Side-chain edits in a minibinder against a Streptomyces nucleotidyltransferase

A tyrosine on one helix of the target, a Streptomyces nucleotidyltransferase, offered a broad aromatic surface amid small alanines and charged side chains. A 76-residue minibinder directed at this site was edited in rounds, with a script making each variant from the best design so far, the current lead. All structures were computed, as was each verdict on whether an edit helped, harmed or maintained binding; nothing was measured.

Target sequence: MVVDFATGHTVEVLPAWNRKGGGLLVPNTHDGGSWQHVDHRAEIAYVADSDAHTNGNTRNLIRMMKAWQKHCSVPIKSLVLELRSVTFLSTWDRSAESTTFYDWMVRDFFAELVGKANSWHTIPGTSEKKQYGDAWLSKAQSAHRRAVKACEYELANKDLDAALEWQKIFGSQYEL

Starting binder sequence: MIELLPFIGKEEFSEDVLKLVEALESGKITFEEAMKKAKEIAKKDKNISLIKFPKSFVILEDGFNPILIVRKRDNN

Co-folded model of the target and the binder:
């Protein structure tokens, strides 16, 4: 598999459903507004179902975002990048199209990610809310600006300048 | 066959989503009936939205956080 899970290991088959206090679906520790999940099978399925629908673009986006996370030392959890990539592609116009639109995909992903800083959601069945935090926001804003600039260079036929901006986001995984 | 893959515990679902889950667990409704009911929930609860994949649908809260996948599992 191209994408490693946040823990770096393969997930074994677990019961599809467990009740609180009796199994693996008990909500885990929440990191002061960081969302935590209980069942790796749901995460695996979410990525896999999306990736089949997008002709492999979902896993590629996740891989690119993990390269950004590593190269720029972004304090964002890998799971957040996975979940946001799937959700972003569920509504993006070109989600199943060829790699020729990856420059736009990355640019638009960062635009959406910036808009999600300090976002909330209500835990179903409760009044509690979780936050994504904003420790990563300045680095997402920088990545968005670089992606916008890279797209502008491409439009102006300045391909080397565009490639250098992409390398600032992704590091050596982006080849010139 | 229908597979339920939750991201959160059952007690954390809204009343409407929990009723849907209970109907699915009891075998009272089909996958297609469950999707129709999920669409009705999403229309009346602005905090609930859906993603449809070819053999599954995903319930999300607040437009972007998945809470449950409902998968259709067919025989060969």

In the starting model, binder Phe7, Ile51, Val58, Pro66 and Ile69 surrounded that tyrosine, target Tyr46. One helical turn along, target Asp49 formed a hydrogen bond with binder Ser56 and a salt bridge with binder Arg71. Binder Phe53 and Pro54 rested against target His53, while binder Phe64 and Asn65 reached toward target Arg84 and Tyr132.

In round 1, Leu4Ile + Asn65Lys was computed to be strongly unfavorable. Binder Leu4, on the first strand, had no stable contact, but Asn65, on the fourth, had lain against target His121 and hydrogen-bonded to Tyr132. The variant could not be placed reliably. A long, charged lysine may fit poorly where a short amide served, although the two edits were not separated.

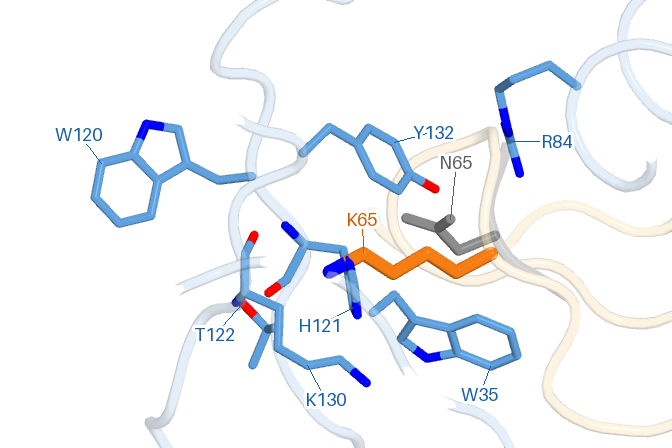
Asn65Lys overlaid on the earlier pose, with the old side chain gray, the new one orange and target residues, including His121 and Tyr132, blue. Each close-up shows one of several predicted models, with close polar atoms joined by dashes; only those that persist from model to model count as bonds in the text.

Round 2, Phe13Leu + Ser14Asn, left the design about as likely to bind, by the model. Neither loop residue had engaged the target consistently. The pose moved and Leu13 met target Trp35, while Asn14 remained unengaged. The added hydrophobic contact brought no evident net gain, and the starting design was kept.

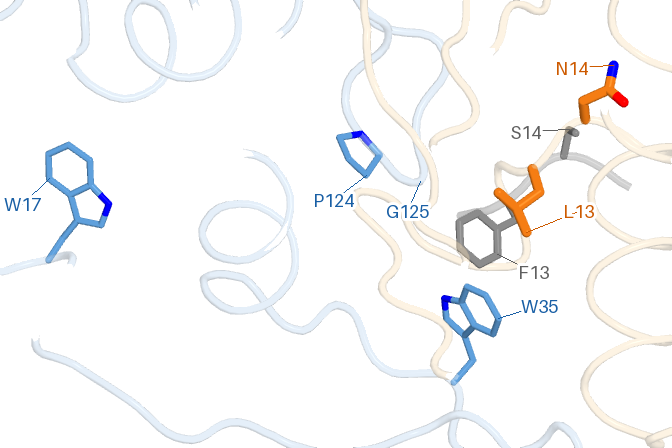
Phe13Leu + Ser14Asn with target Trp17, Trp35, Pro124 and Gly125.

Glu12Leu, in round 3, made binding far less likely, by the model. This loop glutamate had only grazed the target stretch from Ile123 to Thr126, yet the variant had no convincing bound arrangement. Such light contact did not explain so large a loss; the binder loop itself may have depended on a polar side chain.

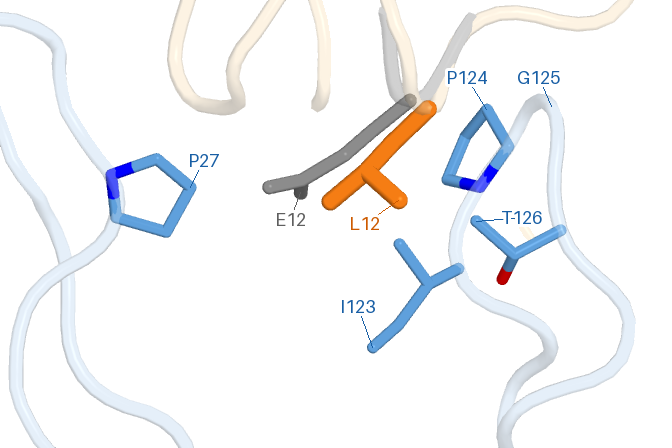
Glu12Leu overlaid on the earlier pose, beside target Ile123 through Thr126.

Round 4 combined Leu4Phe + Phe7Tyr + Glu12Lys + Val21Leu and was computed to be highly unfavorable. Binder Phe7 had reached from a loop to cover target Ala42, Glu43 and Tyr46, whereas Leu4 and the helical Val21 had no lasting contacts. No dependable pose emerged. Adding a hydroxyl to the packed ring or reversing the charge at binder position 12 could each have contributed.

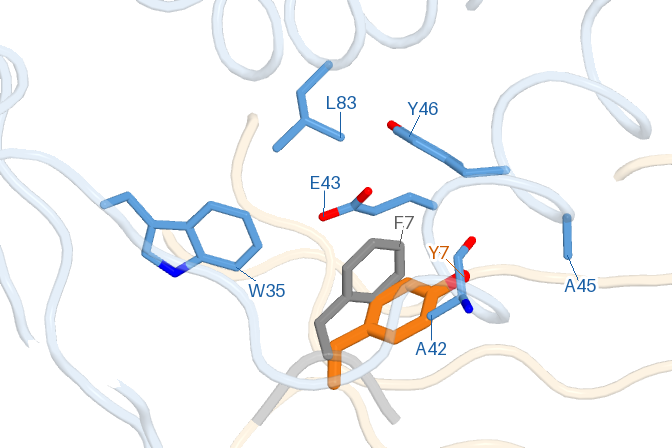
Phe7Tyr overlaid on the earlier pose, near target Ala42, Glu43 and Tyr46.

With Phe7Tyr + Lys10Ser + Glu61Arg + Ile69Gly, the round 5 design was much less likely to bind, by the model. Binder Ile69 had joined Phe7 on target Ala42 and Tyr46 and also covered Ala45. Binder Lys10 had leaned on target Arg19, and binder Glu61 had brushed target Thr122. The variant's placement was uncertain. Glycine probably removed packing and loosened the fourth strand, but its share of the loss was unknown.

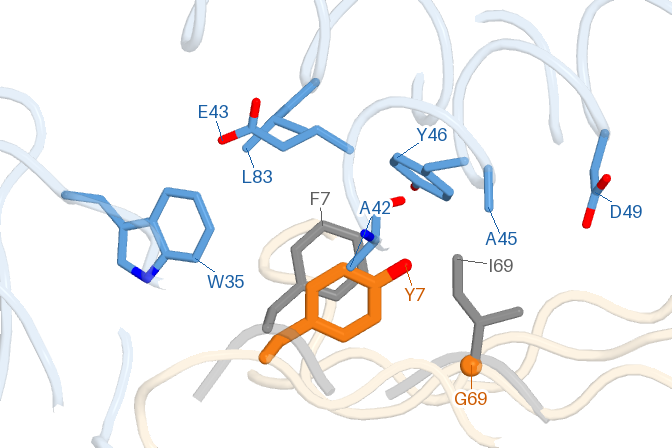
Phe7Tyr + Ile69Gly overlaid on the earlier pose, near target Ala42, Ala45 and Tyr46.

In round 6, Phe53Tyr was computed to be strongly favorable, and the variant became the current lead. On the binder's second strand, phenylalanine had contacted target Asp49, Ser50 and His53; tyrosine retained Asp49 and His53 in a shifted pose. A ring bearing a hydroxyl plausibly suited this polar stretch of helix, although no new hydrogen bond appeared to account for the gain.

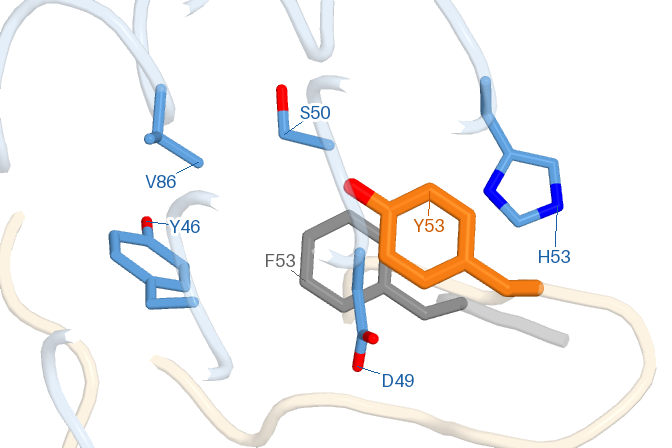
Binder Phe53Tyr with target Asp49, Ser50 and His53.

Round 7 introduced Phe7Lys + Phe13Leu + Ile51Met + Asn65Lys, which the model rated far less likely to bind. Binder Ile51 had sat against target Tyr46 and Ser90, while binder Asn65 now only skimmed the target. No trustworthy complex was obtained. Replacing the Phe7 ring with a charged chain and the branched Ile51 with flexible methionine may have undone the packing around target Tyr46.

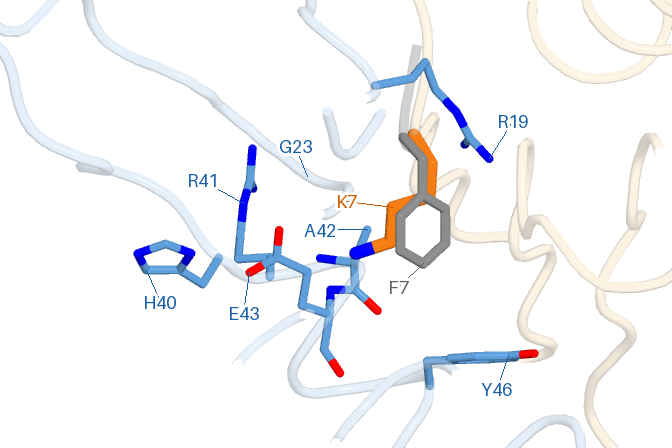
Phe7Lys overlaid on the earlier pose, near target Ala42, Glu43 and Tyr46.

Pro66Gln, the sole edit of round 8, was computed to be very unfavorable. The proline, in the binder's fourth strand, had rested on target Tyr46, and without it the binder found no well-defined position. Proline both restrains the backbone and packs well against aromatic rings, and a flexible, polar glutamine probably did neither as well.

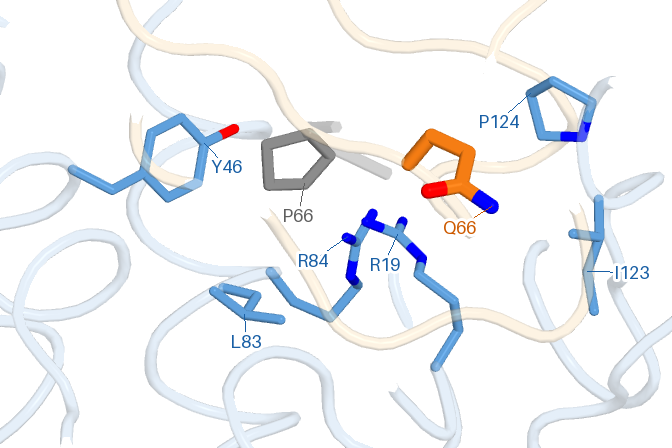
Pro66Gln overlaid on the earlier pose, near target Tyr46, Leu83 and Arg84.

After Ile2Leu + Glu11Arg + Tyr53Met + Pro54Gln in round 9, binding was much less likely, by the model. Binder Ile2 and Glu11 had no persistent partners, but Tyr53 and Pro54 had both contacted target His53, with the tyrosine also meeting target Asp49. The new pose was unresolved. Loss of these two neighboring rings was the likeliest cause, though neither edit was tested alone.

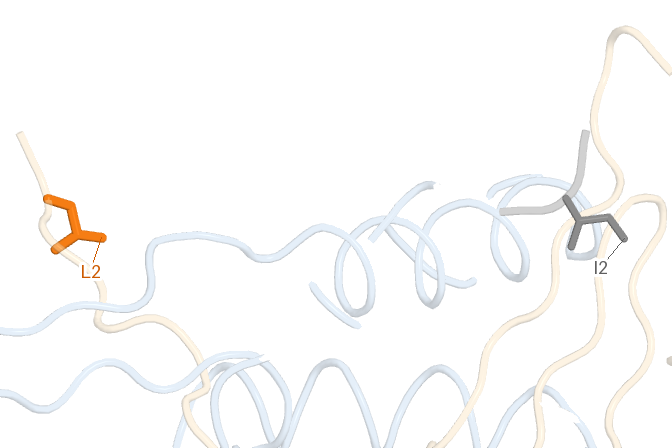
Ile2Leu overlaid on the earlier pose, with no target residue near enough to draw.

For round 10, Phe7Val + Glu12Pro + Phe13Leu + Glu61Asp was computed to be highly unfavorable. Of the binder residues replaced, only Phe7 had been firmly engaged; Glu12 and Glu61 had made glancing contacts around target Gly125 and Pro124. The variant was not docked with confidence. Valine may have been too short to span target Ala42, Glu43 and Tyr46, and proline may have distorted the binder loop.

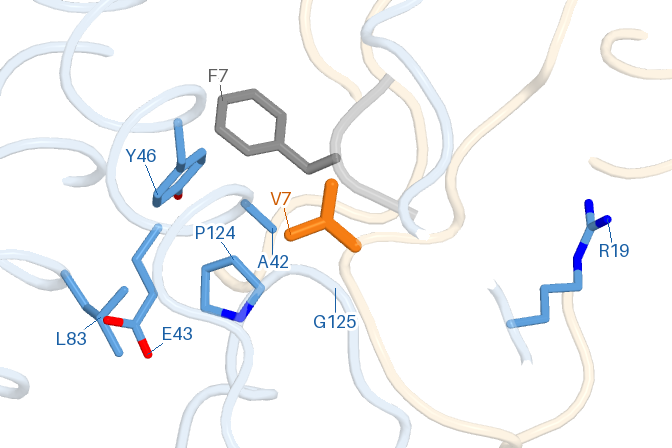
Phe7Val with target Ala42, Glu43 and Tyr46.

Round 11 tested Phe7Tyr alone, and by the model it was far less likely to bind. The ring left target Ala42, Glu43 and Tyr46 and merely brushed Gly125. In the altered pose, binder Leu5 lost target Arg41, and new contacts from binder Tyr53 to target Ser50 and binder Leu60 to target Tyr46 did not compensate. The same added hydroxyl that helped at binder position 53 thus hurt here, perhaps because this snug site lacked room or a hydrogen-bond partner for it.

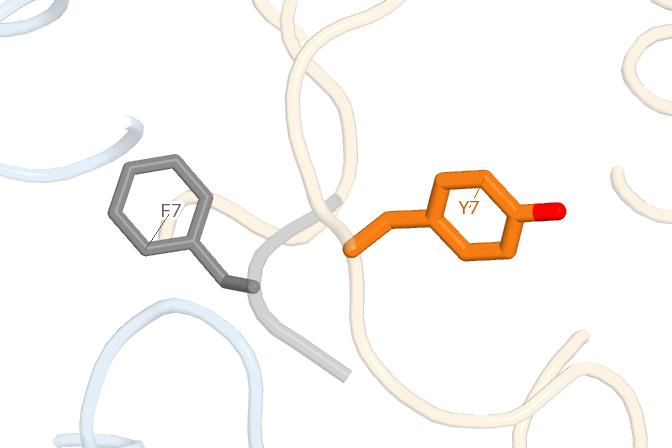
Phe7Tyr with the old binder overlaid on the new pose and no target residue near enough to draw.

Leu5Arg + Phe13Tyr followed in round 12 and was computed to be strongly unfavorable. Binder Leu5, on the first strand, had lain against target Arg41 and Ala42, whereas binder Phe13 had no regular contact. The prediction settled on no clear pose. An arginine beside target Arg41 could have replaced nonpolar packing with charge repulsion.

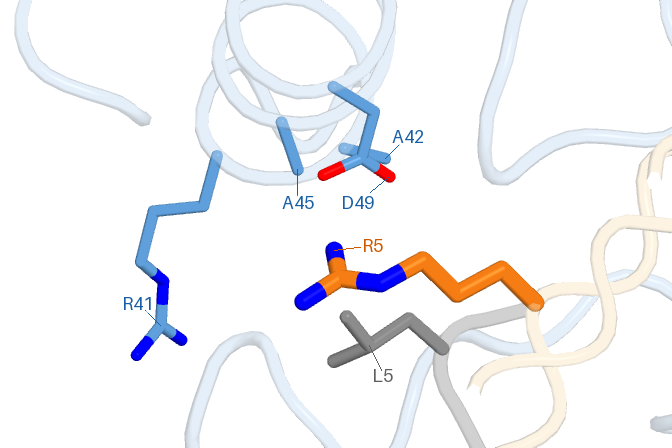
Leu5Arg with target Arg41, Ala42, Ala45 and Asp49.

In round 13, Phe7Leu + Phe13Leu gave a design far less likely to bind, by the model. Its position on the target was indeterminate. Because Phe13Leu had been tolerated in round 2, suspicion fell on binder position 7. Leucine is hydrophobic but lacks the flat ring that had met target Tyr46, suggesting that shape mattered as well as nonpolar character.

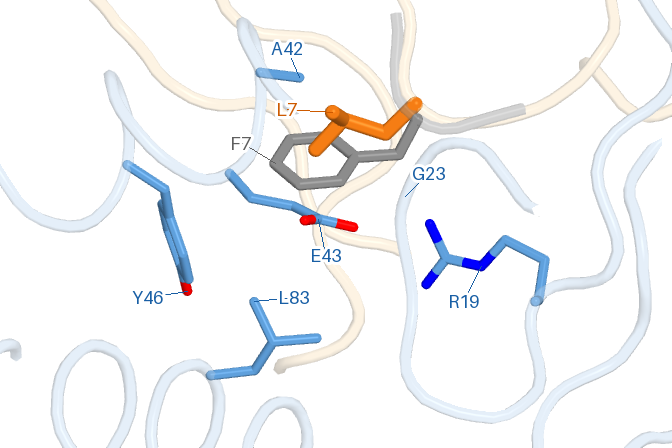
Phe7Leu overlaid on the earlier pose, near target Ala42, Glu43 and Tyr46.

Round 14, Phe13Tyr + Phe64Gly, was computed to be favorable, and both edits joined Tyr53 in the current lead. Binder Phe64 had contacted target Arg84, Lys116 and Ser119, with backbone hydrogen bonds to Arg84 and Thr87. As the pose adjusted, Gly64 kept the bond to target Thr87, binder Gly63 took up one to target Arg84, and binder Tyr53 gained target Ser50. Glycine may have let the backbone settle against this polar patch. Binder Tyr13 made no stable contact, but an indirect contribution could not be excluded.

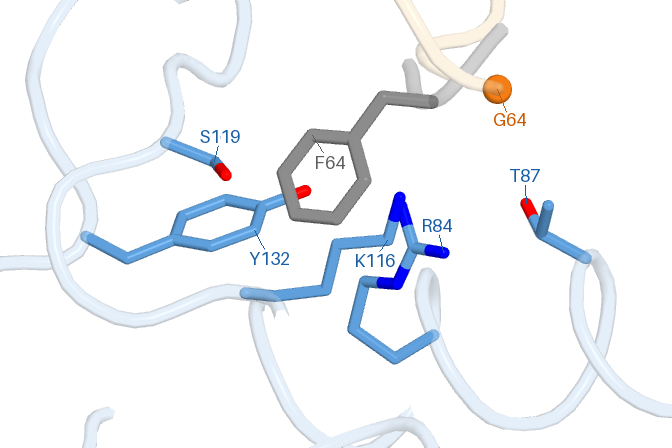
Phe64Gly with target Arg84, Thr87, Lys116, Ser119 and Tyr132.

Phe7Leu + Glu12Tyr + Tyr53Phe + Gly64Phe made the round 15 design much less likely to bind, by the model. Binder Phe7 had by then added a backbone hydrogen bond with target Gly125 to its usual packing, and binder Glu12 had rested on target Ser127. No reliable complex resulted. The variant disturbed both residues and reversed two retained edits, so several causes were plausible.

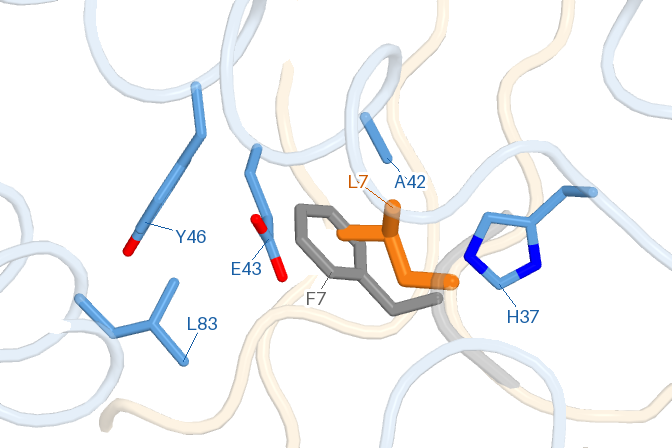
Phe7Leu overlaid on the earlier pose, near target His37, Ala42, Glu43 and Tyr46.

In round 16, Lys37Arg + Lys52Glu + Glu61Phe + Ile69Leu was computed to be favorable, and all four edits were kept. Binder Leu69 held target Ala45 and Tyr46 but gave up the isoleucine's contact with Ala42, and a change of pose brought binder Leu60 onto target Tyr46. Binder Arg37, in the second helix, and the strand residues Glu52 and Phe61 had no sustained target contact. Fuller enclosure of the tyrosine might explain the gain, but no single edit could be credited.

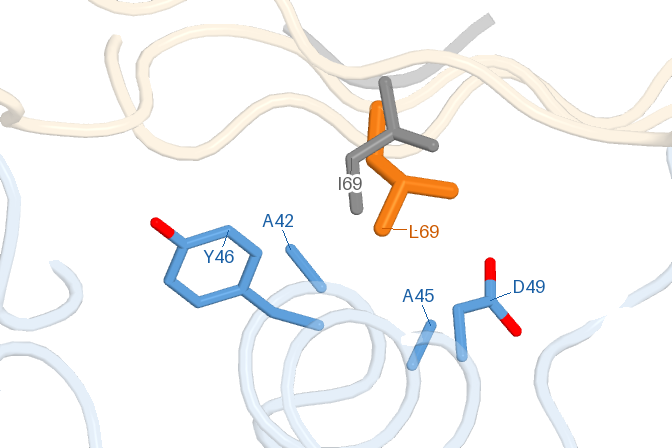
Ile69Leu with target Ala42, Ala45, Tyr46 and Asp49.

The round 16 design was the best overall and, by the model, far more likely to bind than the start. It carried Phe13Tyr + Lys37Arg + Lys52Glu + Phe53Tyr + Glu61Phe + Phe64Gly + Ile69Leu, and its interface was predicted with confidence.

Final binder sequence: MIELLPFIGKEEYSEDVLKLVEALESGKITFEEAMKRAKEIAKKDKNISLIEYPKSFVILFDGGNPILLVRKRDNN

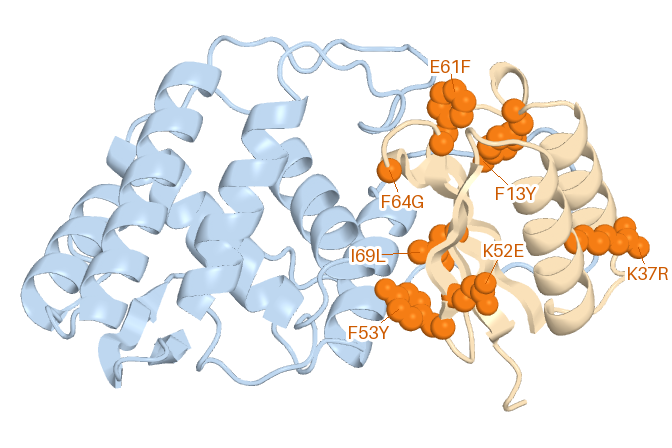
The final complex, with the target pale blue, the binder pale orange and side chains that differ from the start as orange spheres.

Overall, the predictions favored a nonpolar enclosure for target Tyr46, built from binder Phe7, Ile51, Val58, Leu60, Pro66 and Leu69, with Leu5 extending it over target Arg41 and Ala42. At the margin, binder Pro6, Lys10, Val21 and Glu25 met target Trp35. For target Asp49 and His53, the predictions preferred tyrosine to phenylalanine at binder position 53, accompanied by Pro54 and by the never-edited polar partners Ser56 and Arg71. Near target Arg84, Thr87 and Lys116, the favored design used backbone hydrogen bonds from binder Gly63 and Gly64 and needed no bulky ring, while the short amide of binder Asn65 bonded to target Tyr132.

The clearest things to avoid, each computed to be strongly unfavorable alone, were tyrosine at binder position 7, glutamine at 66 and leucine at 12. Positive charge at binder position 5 or 65 and glycine at 69 were suspect, but appeared only alongside other edits. Most consistently, the predictions favored keeping phenylalanine at binder position 7, since every variant that replaced it fared far worse.